The binder covers a mostly helical surface of the ribonuclease VapC from Cyanobacteriota, where nonpolar side chains lie among polar ones and adjoining loops. It is a minibinder of 74 residues. Every structure and every change in binding described here is a computational prediction, not an observation.

Target sequence: MKKALLDTNILSYFLRGELQVVTKLSEYQQFHSNLTFSILTYYEIKSGLLYKDAGKLLQQFEILANGSEILPLDLEIANVASIIYTDLRQRGLLITPIDLLIAASAIQHDCVLITANIKHFQNIFNLEYDNWAAPPLS

Starting binder: SKEEAIFVFLVKRLIKVVKKFLKKNNGDEEKLKKFLKERYGFSDKLIEDLLKYILDGDIDPDKFLEKFVKEMKQ

Structure prediction before any mutation:
Amino acid sequence: MKKALLDTNILSYFLRGELQVVTKLSEYQQFHSNLTFSILTYYEIKSGLLYKDAGKLLQQFEILANGSEILPLDLEIANVASIIYTDLRQRGLLITPIDLLIAASAIQHDCVLITANIKHFQNIFNLEYDNWAAPPLS
Amino acid sequence: SKEEAIFVFLVKRLIKVVKKFLKKNNGDEEKLKKFLKERYGFSDKLIEDLLKYILDGDIDPDKFLEKFVKEMKQ
Repeated sequence: MKKALLDTNILSYFLRGELQVVTKLSEYQQFHSNLTFSILTYYEIKSGLLYKDAGKLLQQFEILANGSEILPLDLEIANVASIIYTDLRQRGLLITPIDLLIAASAIQHDCVLITANIKHFQNIFNLEYDNWAAPPLS
Repeated sequence: SKEEAIFVFLVKRLIKVVKKFLKKNNGDEEKLKKFLKERYGFSDKLIEDLLKYILDGDIDPDKFLEKFVKEMKQ
């Protein structure tokens, strides 16, 4: 299995115990010892759990995050993101800055982006993506 | 059930984290206890049960999972 970059919504599905996502993550870990996600995804999940005062889910998330590869933002990701931004803006298909930077991180690190929001990412050239939460054949 | 699957996944990951921590820190159990409490907010009782499971092998794996689930649902 190719290295995966896990998006915020996939990790949210995992924390809710979605069996298809938990099973796919368990399968993935047979090939990759560490999970990988962006520092932006870490921020989005932690900030949301803190806002909801969801202390037990936060404990579960921190178990998941510990030992994971958390990709920082850097100049190379910013360069890739700027190219994606320009292309999408010219085509009238612009997405949020957070999603754009996550996509850039996946491209820069040669990862498959795992996301439940395929429509957000489908117009980005050179991005591989998949949805582990989707029904089969979607 | 989906609740059981997520907790099984988390326990397996936690065991891996603890074993790696102990290897890196020359088996320093007090350092590990501090780390688990500060990083995860675990109760002292859960930390003691986890260490017994990993180091002594005295705790039934199913019983540790049960204690972990109980802690997470409080």

## Round 1: L14I

Problem: Would L14I be a step backward for the starting binder?

Solution: No, it is a predicted step forward and becomes the running best. In the binder's first helix, L14 only grazes target I63, whereas isoleucine packs against it. Elsewhere, binder M72 loses contact with target Q59. The two side chains are equal in size, so the gain probably comes from shape.

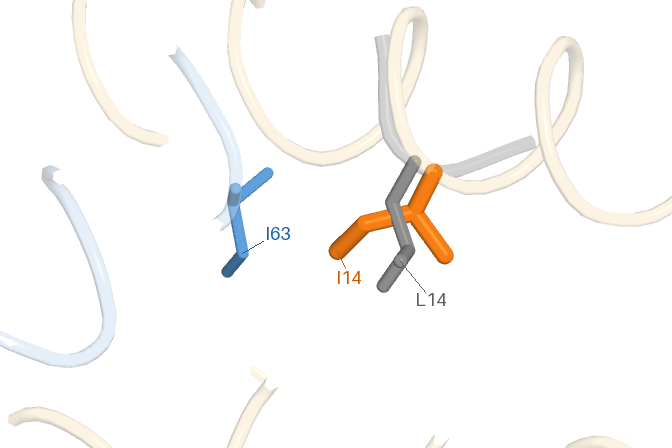
L14I beside target I63, with the old side chain in gray, the new one in orange and the target residue in blue. Dashes in these pictures mark polar contacts in a single prediction; the description keeps to bonds found in a majority of the models.

## Round 2: L10I

Problem: Is the effect of L10I on predicted affinity positive, negative, or null?

Solution: Strongly negative. Binder L10, in the first helix, rests against target F14, Q60 and I63. With isoleucine, the binder cannot be placed reliably. Branching closer to the backbone may keep the side chain from fitting among these three residues.

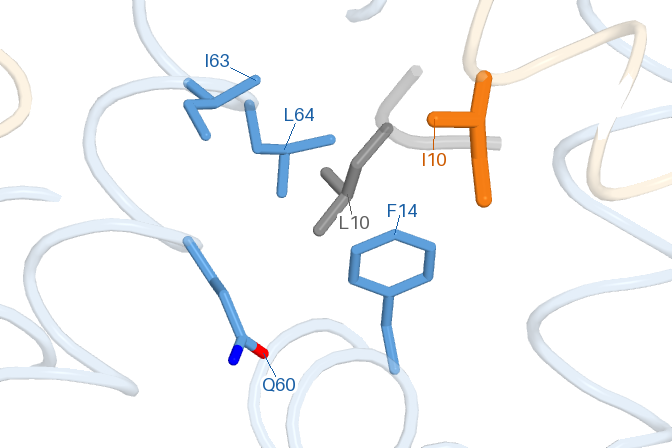
L10I laid onto the earlier design's pose, with target F14, Q60, I63 and L64.

## Round 3: F42W

Problem: How does the F42W variant compare with the running best in modelled affinity?

Solution: It falls far short. Binder F42 lies in a loop and leans on target I63, while the tryptophan variant has no dependable bound arrangement. Both residues are aromatic, so the larger double ring may simply lack room.

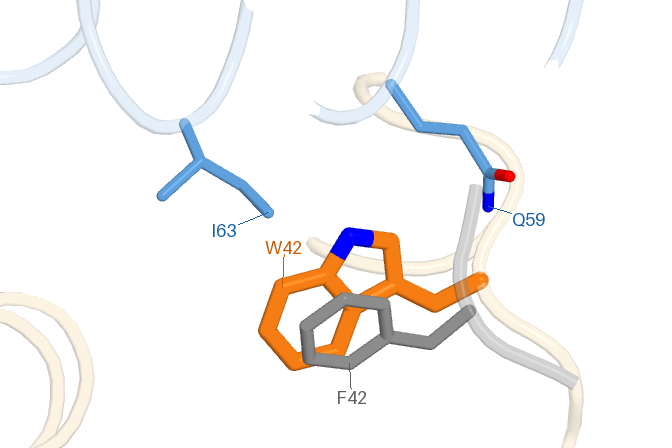
F42W overlaid on the earlier design's pose, with target Q59 and I63.

## Round 4: R13A

Problem: Is predicted binding to the target enhanced by R13A?

Solution: No, it is greatly diminished. From the first helix, binder R13 lies against target I63 and L64 and hydrogen-bonds to the backbone of N66. With alanine, the binder's placement becomes uncertain. A lone methyl group is probably too short to cover this patch.

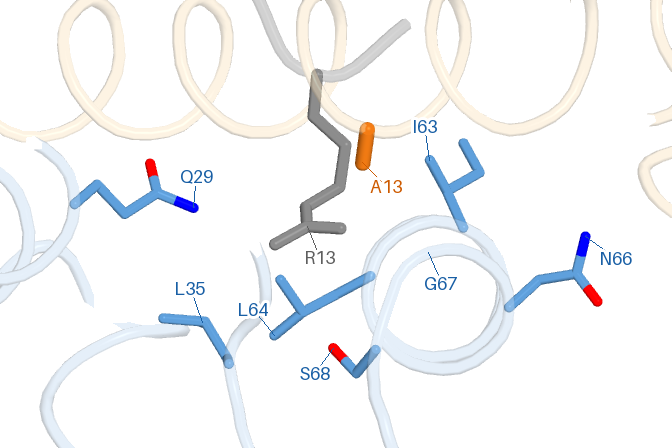
R13A among target residues including I63, L64 and N66.

## Round 5: V17K

Problem: Would V17K be a step backward for this binder?

Solution: Yes, computed binding worsens sharply. Binder V17, further along the first helix, only brushes target N66, yet lysine here yields no convincing complex. That light contact explains little, though a long, charged side chain may be hard to accommodate.

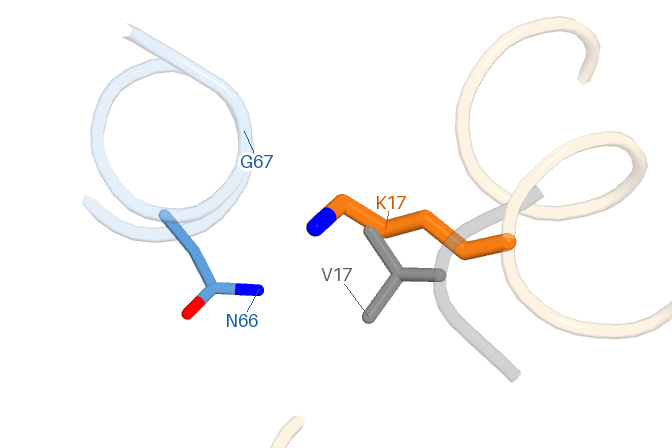
V17K next to target N66 and G67.

## Round 6: I6Y

Problem: Is the effect of I6Y on modelled affinity positive, negative, or null?

Solution: Positive, and the edit is carried forward. Binder I6, early in the first helix, touches target F14, L15 and G17. Tyrosine keeps these partners, reaches target V22 and Q60, and hydrogen-bonds to Q60. Meanwhile, binder K2 gains contact with target L19, and binder F9 loses target L64. A broad ring with a polar tip appears to suit this mixed surface.

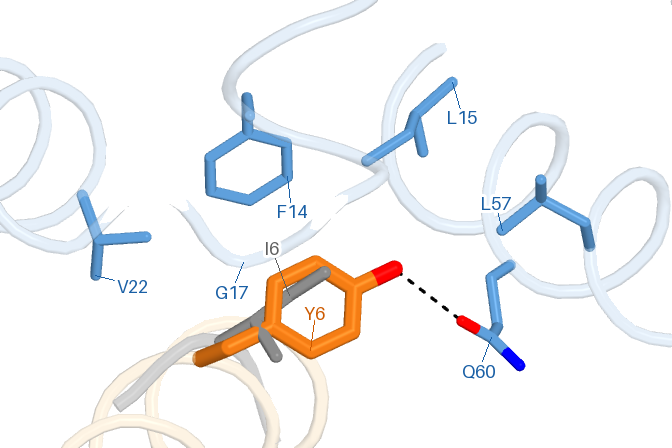
I6Y with target F14, L15, G17, V22, L57 and Q60.

## Round 7: I14W

Problem: How does the expected affinity of the I14W variant compare with that of the running best?

Solution: It falls far below it. Binder I14 sits against target I63, but with tryptophan no trustworthy placement emerges. Since leucine and isoleucine can both be housed here, excess bulk is the likely cause.

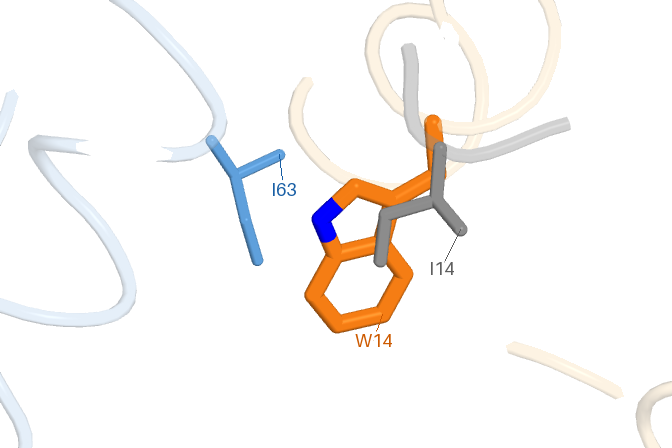
I14W beside target I63.

## Round 8: K2I

Problem: Does K2I enhance computed binding to the target?

Solution: No, it diminishes it. At the start of the binder's first helix, lysine and isoleucine both contact target L19, so the contacts do not explain the decline. Lysine's charge may be useful at this end of the helix.

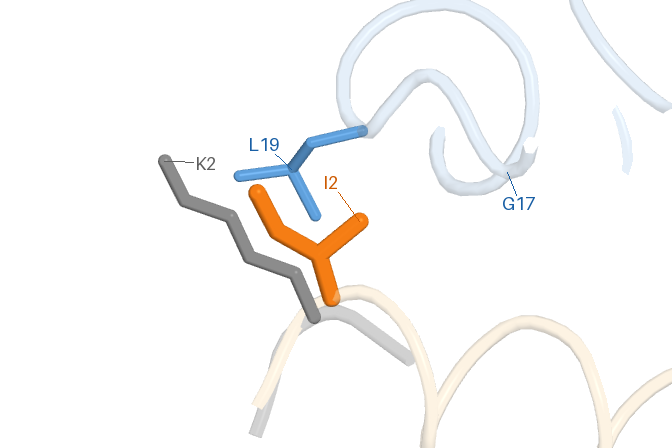
K2I near target G17 and L19.

## Round 9: F68N

Problem: Would F68N set this binder back?

Solution: Yes, predicted binding becomes much worse. Binder F68 reaches from the fourth helix to target I63, and the asparagine variant cannot be positioned with confidence. A small polar amide is presumably a poor substitute for a ring covering a hydrophobic side chain.

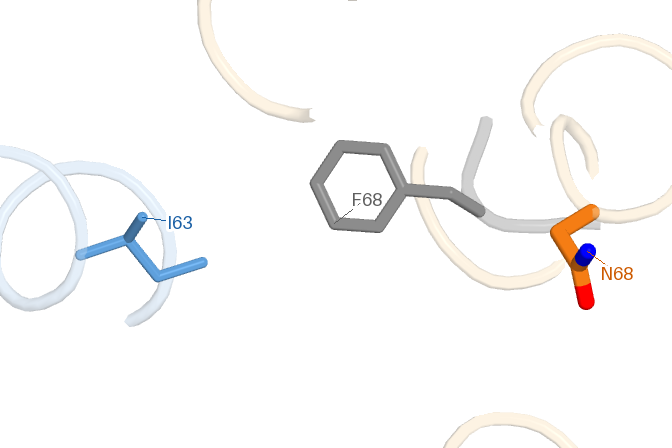
F68N next to target I63.

## Round 10: M72D

Problem: Is the expected effect of M72D on affinity positive, negative, or null?

Solution: Negative, by a wide margin. Binder M72, also in the fourth helix, lies against target Q60. With aspartate, it is unclear how the binder would sit. The edit probably removes flexible nonpolar packing and introduces a charge that is costly to shield from water.

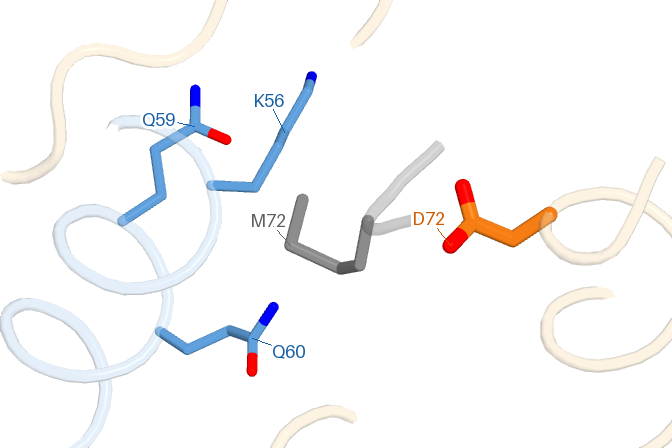
M72D superimposed on the earlier design's pose, with target K56, Q59 and Q60.

## Round 11: F7S

Problem: Where does the F7S variant stand against the running best in predicted affinity?

Solution: Far behind. Binder F7, in the first helix, hardly reaches target Q60, and serine makes no lasting contact. Binder L10 and F68 both lose their hold on target I63, although binder K2 picks up target G17 and the backbone of binder M72 hydrogen-bonds to target Q60. These shifts suggest that the ring braces the residues that form the interface.

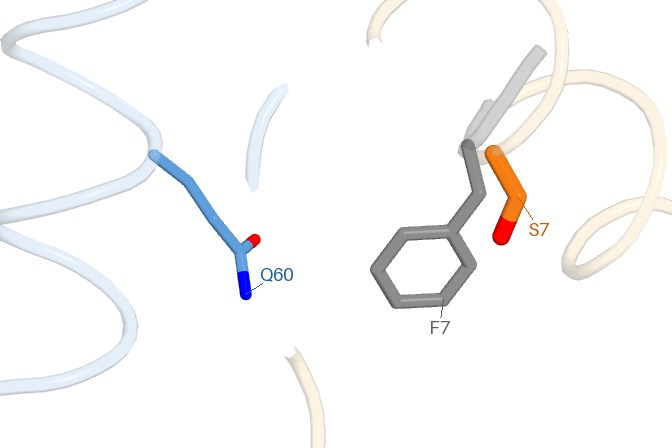
F7S near target Q60.

## Round 12: F9T

Problem: Is modelled binding enhanced by F9T?

Solution: No, it is diminished. From the first helix, binder F9 spans target F14, L25, S26 and Q29. Threonine retains only F14, apparently lacking the reach to cover the rest.

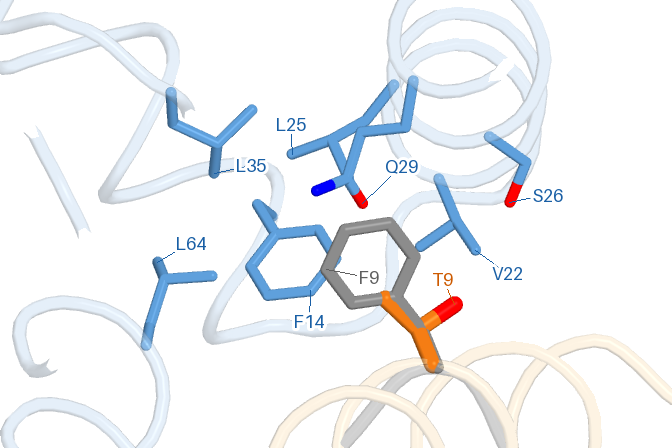
F9T among target residues including F14, L25, S26 and Q29.

## Round 13: R13I

Problem: Would R13I be a step backward for this binder?

Solution: No, it is a predicted step forward, and it is kept. In the running best, binder R13 touches target L64 and hydrogen-bonds to S68 and the backbones of L64 and N66. Isoleucine gives up those bonds and packs against target I63 and L64. Binder F9 also gains target L35, and binder M72 regains target Q59. Taken with the alanine result, this suggests that sufficient nonpolar bulk matters more here than hydrogen bonding.

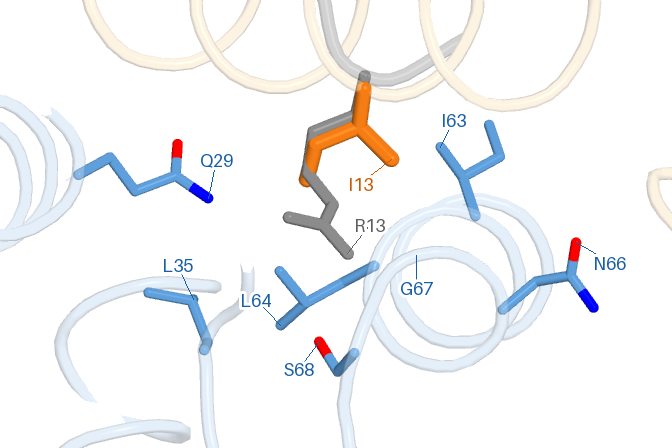
R13I with target residues including I63, L64, N66 and S68.

## Round 14: K16L

Problem: Is the effect of K16L on computed affinity positive, negative, or null?

Solution: Heavily negative. Binder K16, in the first helix, donates a hydrogen bond to the backbone of S33 in a target loop. Leucine's side chain cannot do so and finds no stable contact in exchange, so the edit likely removes a polar anchor.

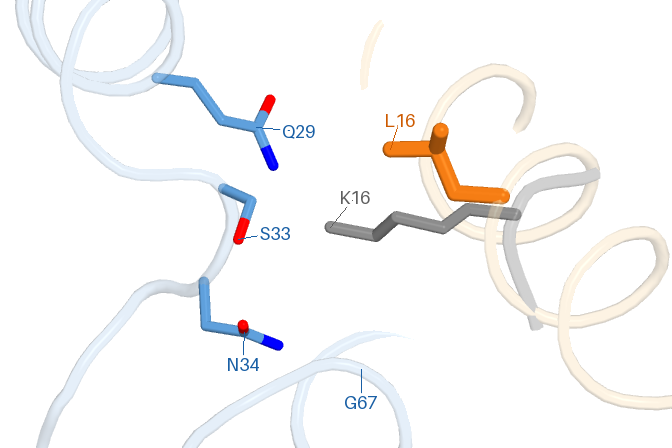
K16L with target Q29, S33, N34 and G67.

## Round 15: K2F

Problem: How does the K2F variant compare with the running best in expected affinity?

Solution: It falls short. Binder K2 now only skims target G17 and L19, while phenylalanine settles against L19. Closer contact does not account for a worse result, but both nonpolar replacements fare poorly, which hints that charge or polarity is preferred.

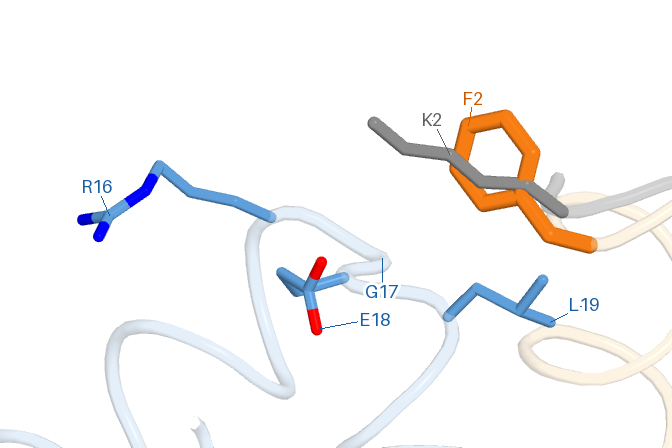
K2F beside target R16, G17, E18 and L19.

## Round 16: Y40L

Problem: Is predicted binding to the target enhanced by Y40L?

Solution: Yes, it is enhanced, and the edit stays. In the second helix, binder Y40 contacts target I63 and N66, hydrogen-bonds to N66, and uses its own backbone to bond with target Q59. Leucine loses the bond to N66, preserves the rest and adds packing against target E62. The smaller aliphatic side chain may fit this helical surface more comfortably.

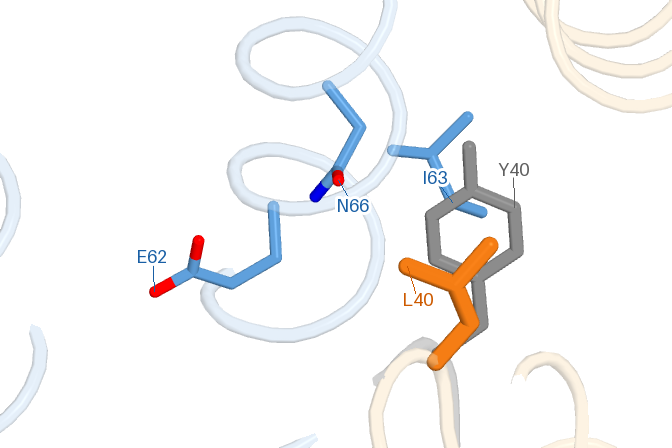
Y40L with target E62, I63 and N66.

## The overall best

The best design carries I6Y+R13I+L14I+Y40L. It is predicted to bind far better than the start, and its interface is modelled with confidence.

Final binder: SKEEAYFVFLVKIIIKVVKKFLKKNNGDEEKLKKFLKERLGFSDKLIEDLLKYILDGDIDPDKFLEKFVKEMKQ

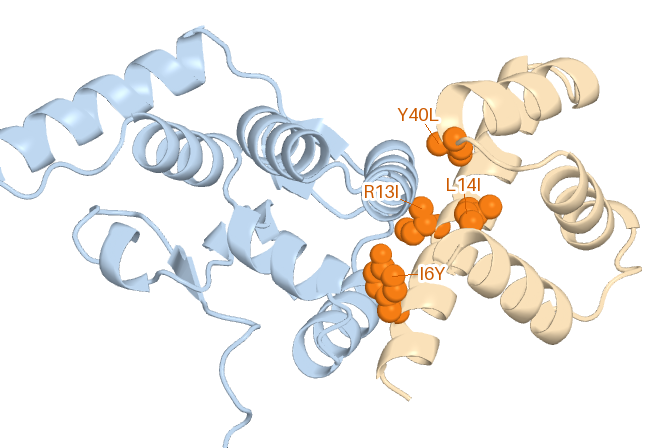
The whole final complex, with the target in pale blue, the binder in pale orange and the side chains that differ from the start as orange spheres.

## What this target wants

The predictions favor well-fitted nonpolar side chains around target I63, supplied by binder I13, I14, L40, F42 and F68. Around target F14, they favor aromatic rings at binder positions 6 and 9 and leucine at 10. Binder M72 is best left to pack against target Q59 and Q60, and binder F7 seems to give indirect support.

The favored polar links run from binder Y6 to target Q60 and from binder K16 to the backbone of target S33. The binder's backbone adds hydrogen bonds from L40 and G41 to target Q59 and from E71 to target K56.

On the binder, the predictions argue against tryptophan at 14 or 42, isoleucine at 10, lysine at 17, and nonpolar replacements for K2 or K16. They also disfavor alanine at 13 and small polar or charged residues in place of F7, F9, F68 or M72. What they reward is a side chain matched in size and shape to its patch, sometimes even at the cost of a hydrogen bond.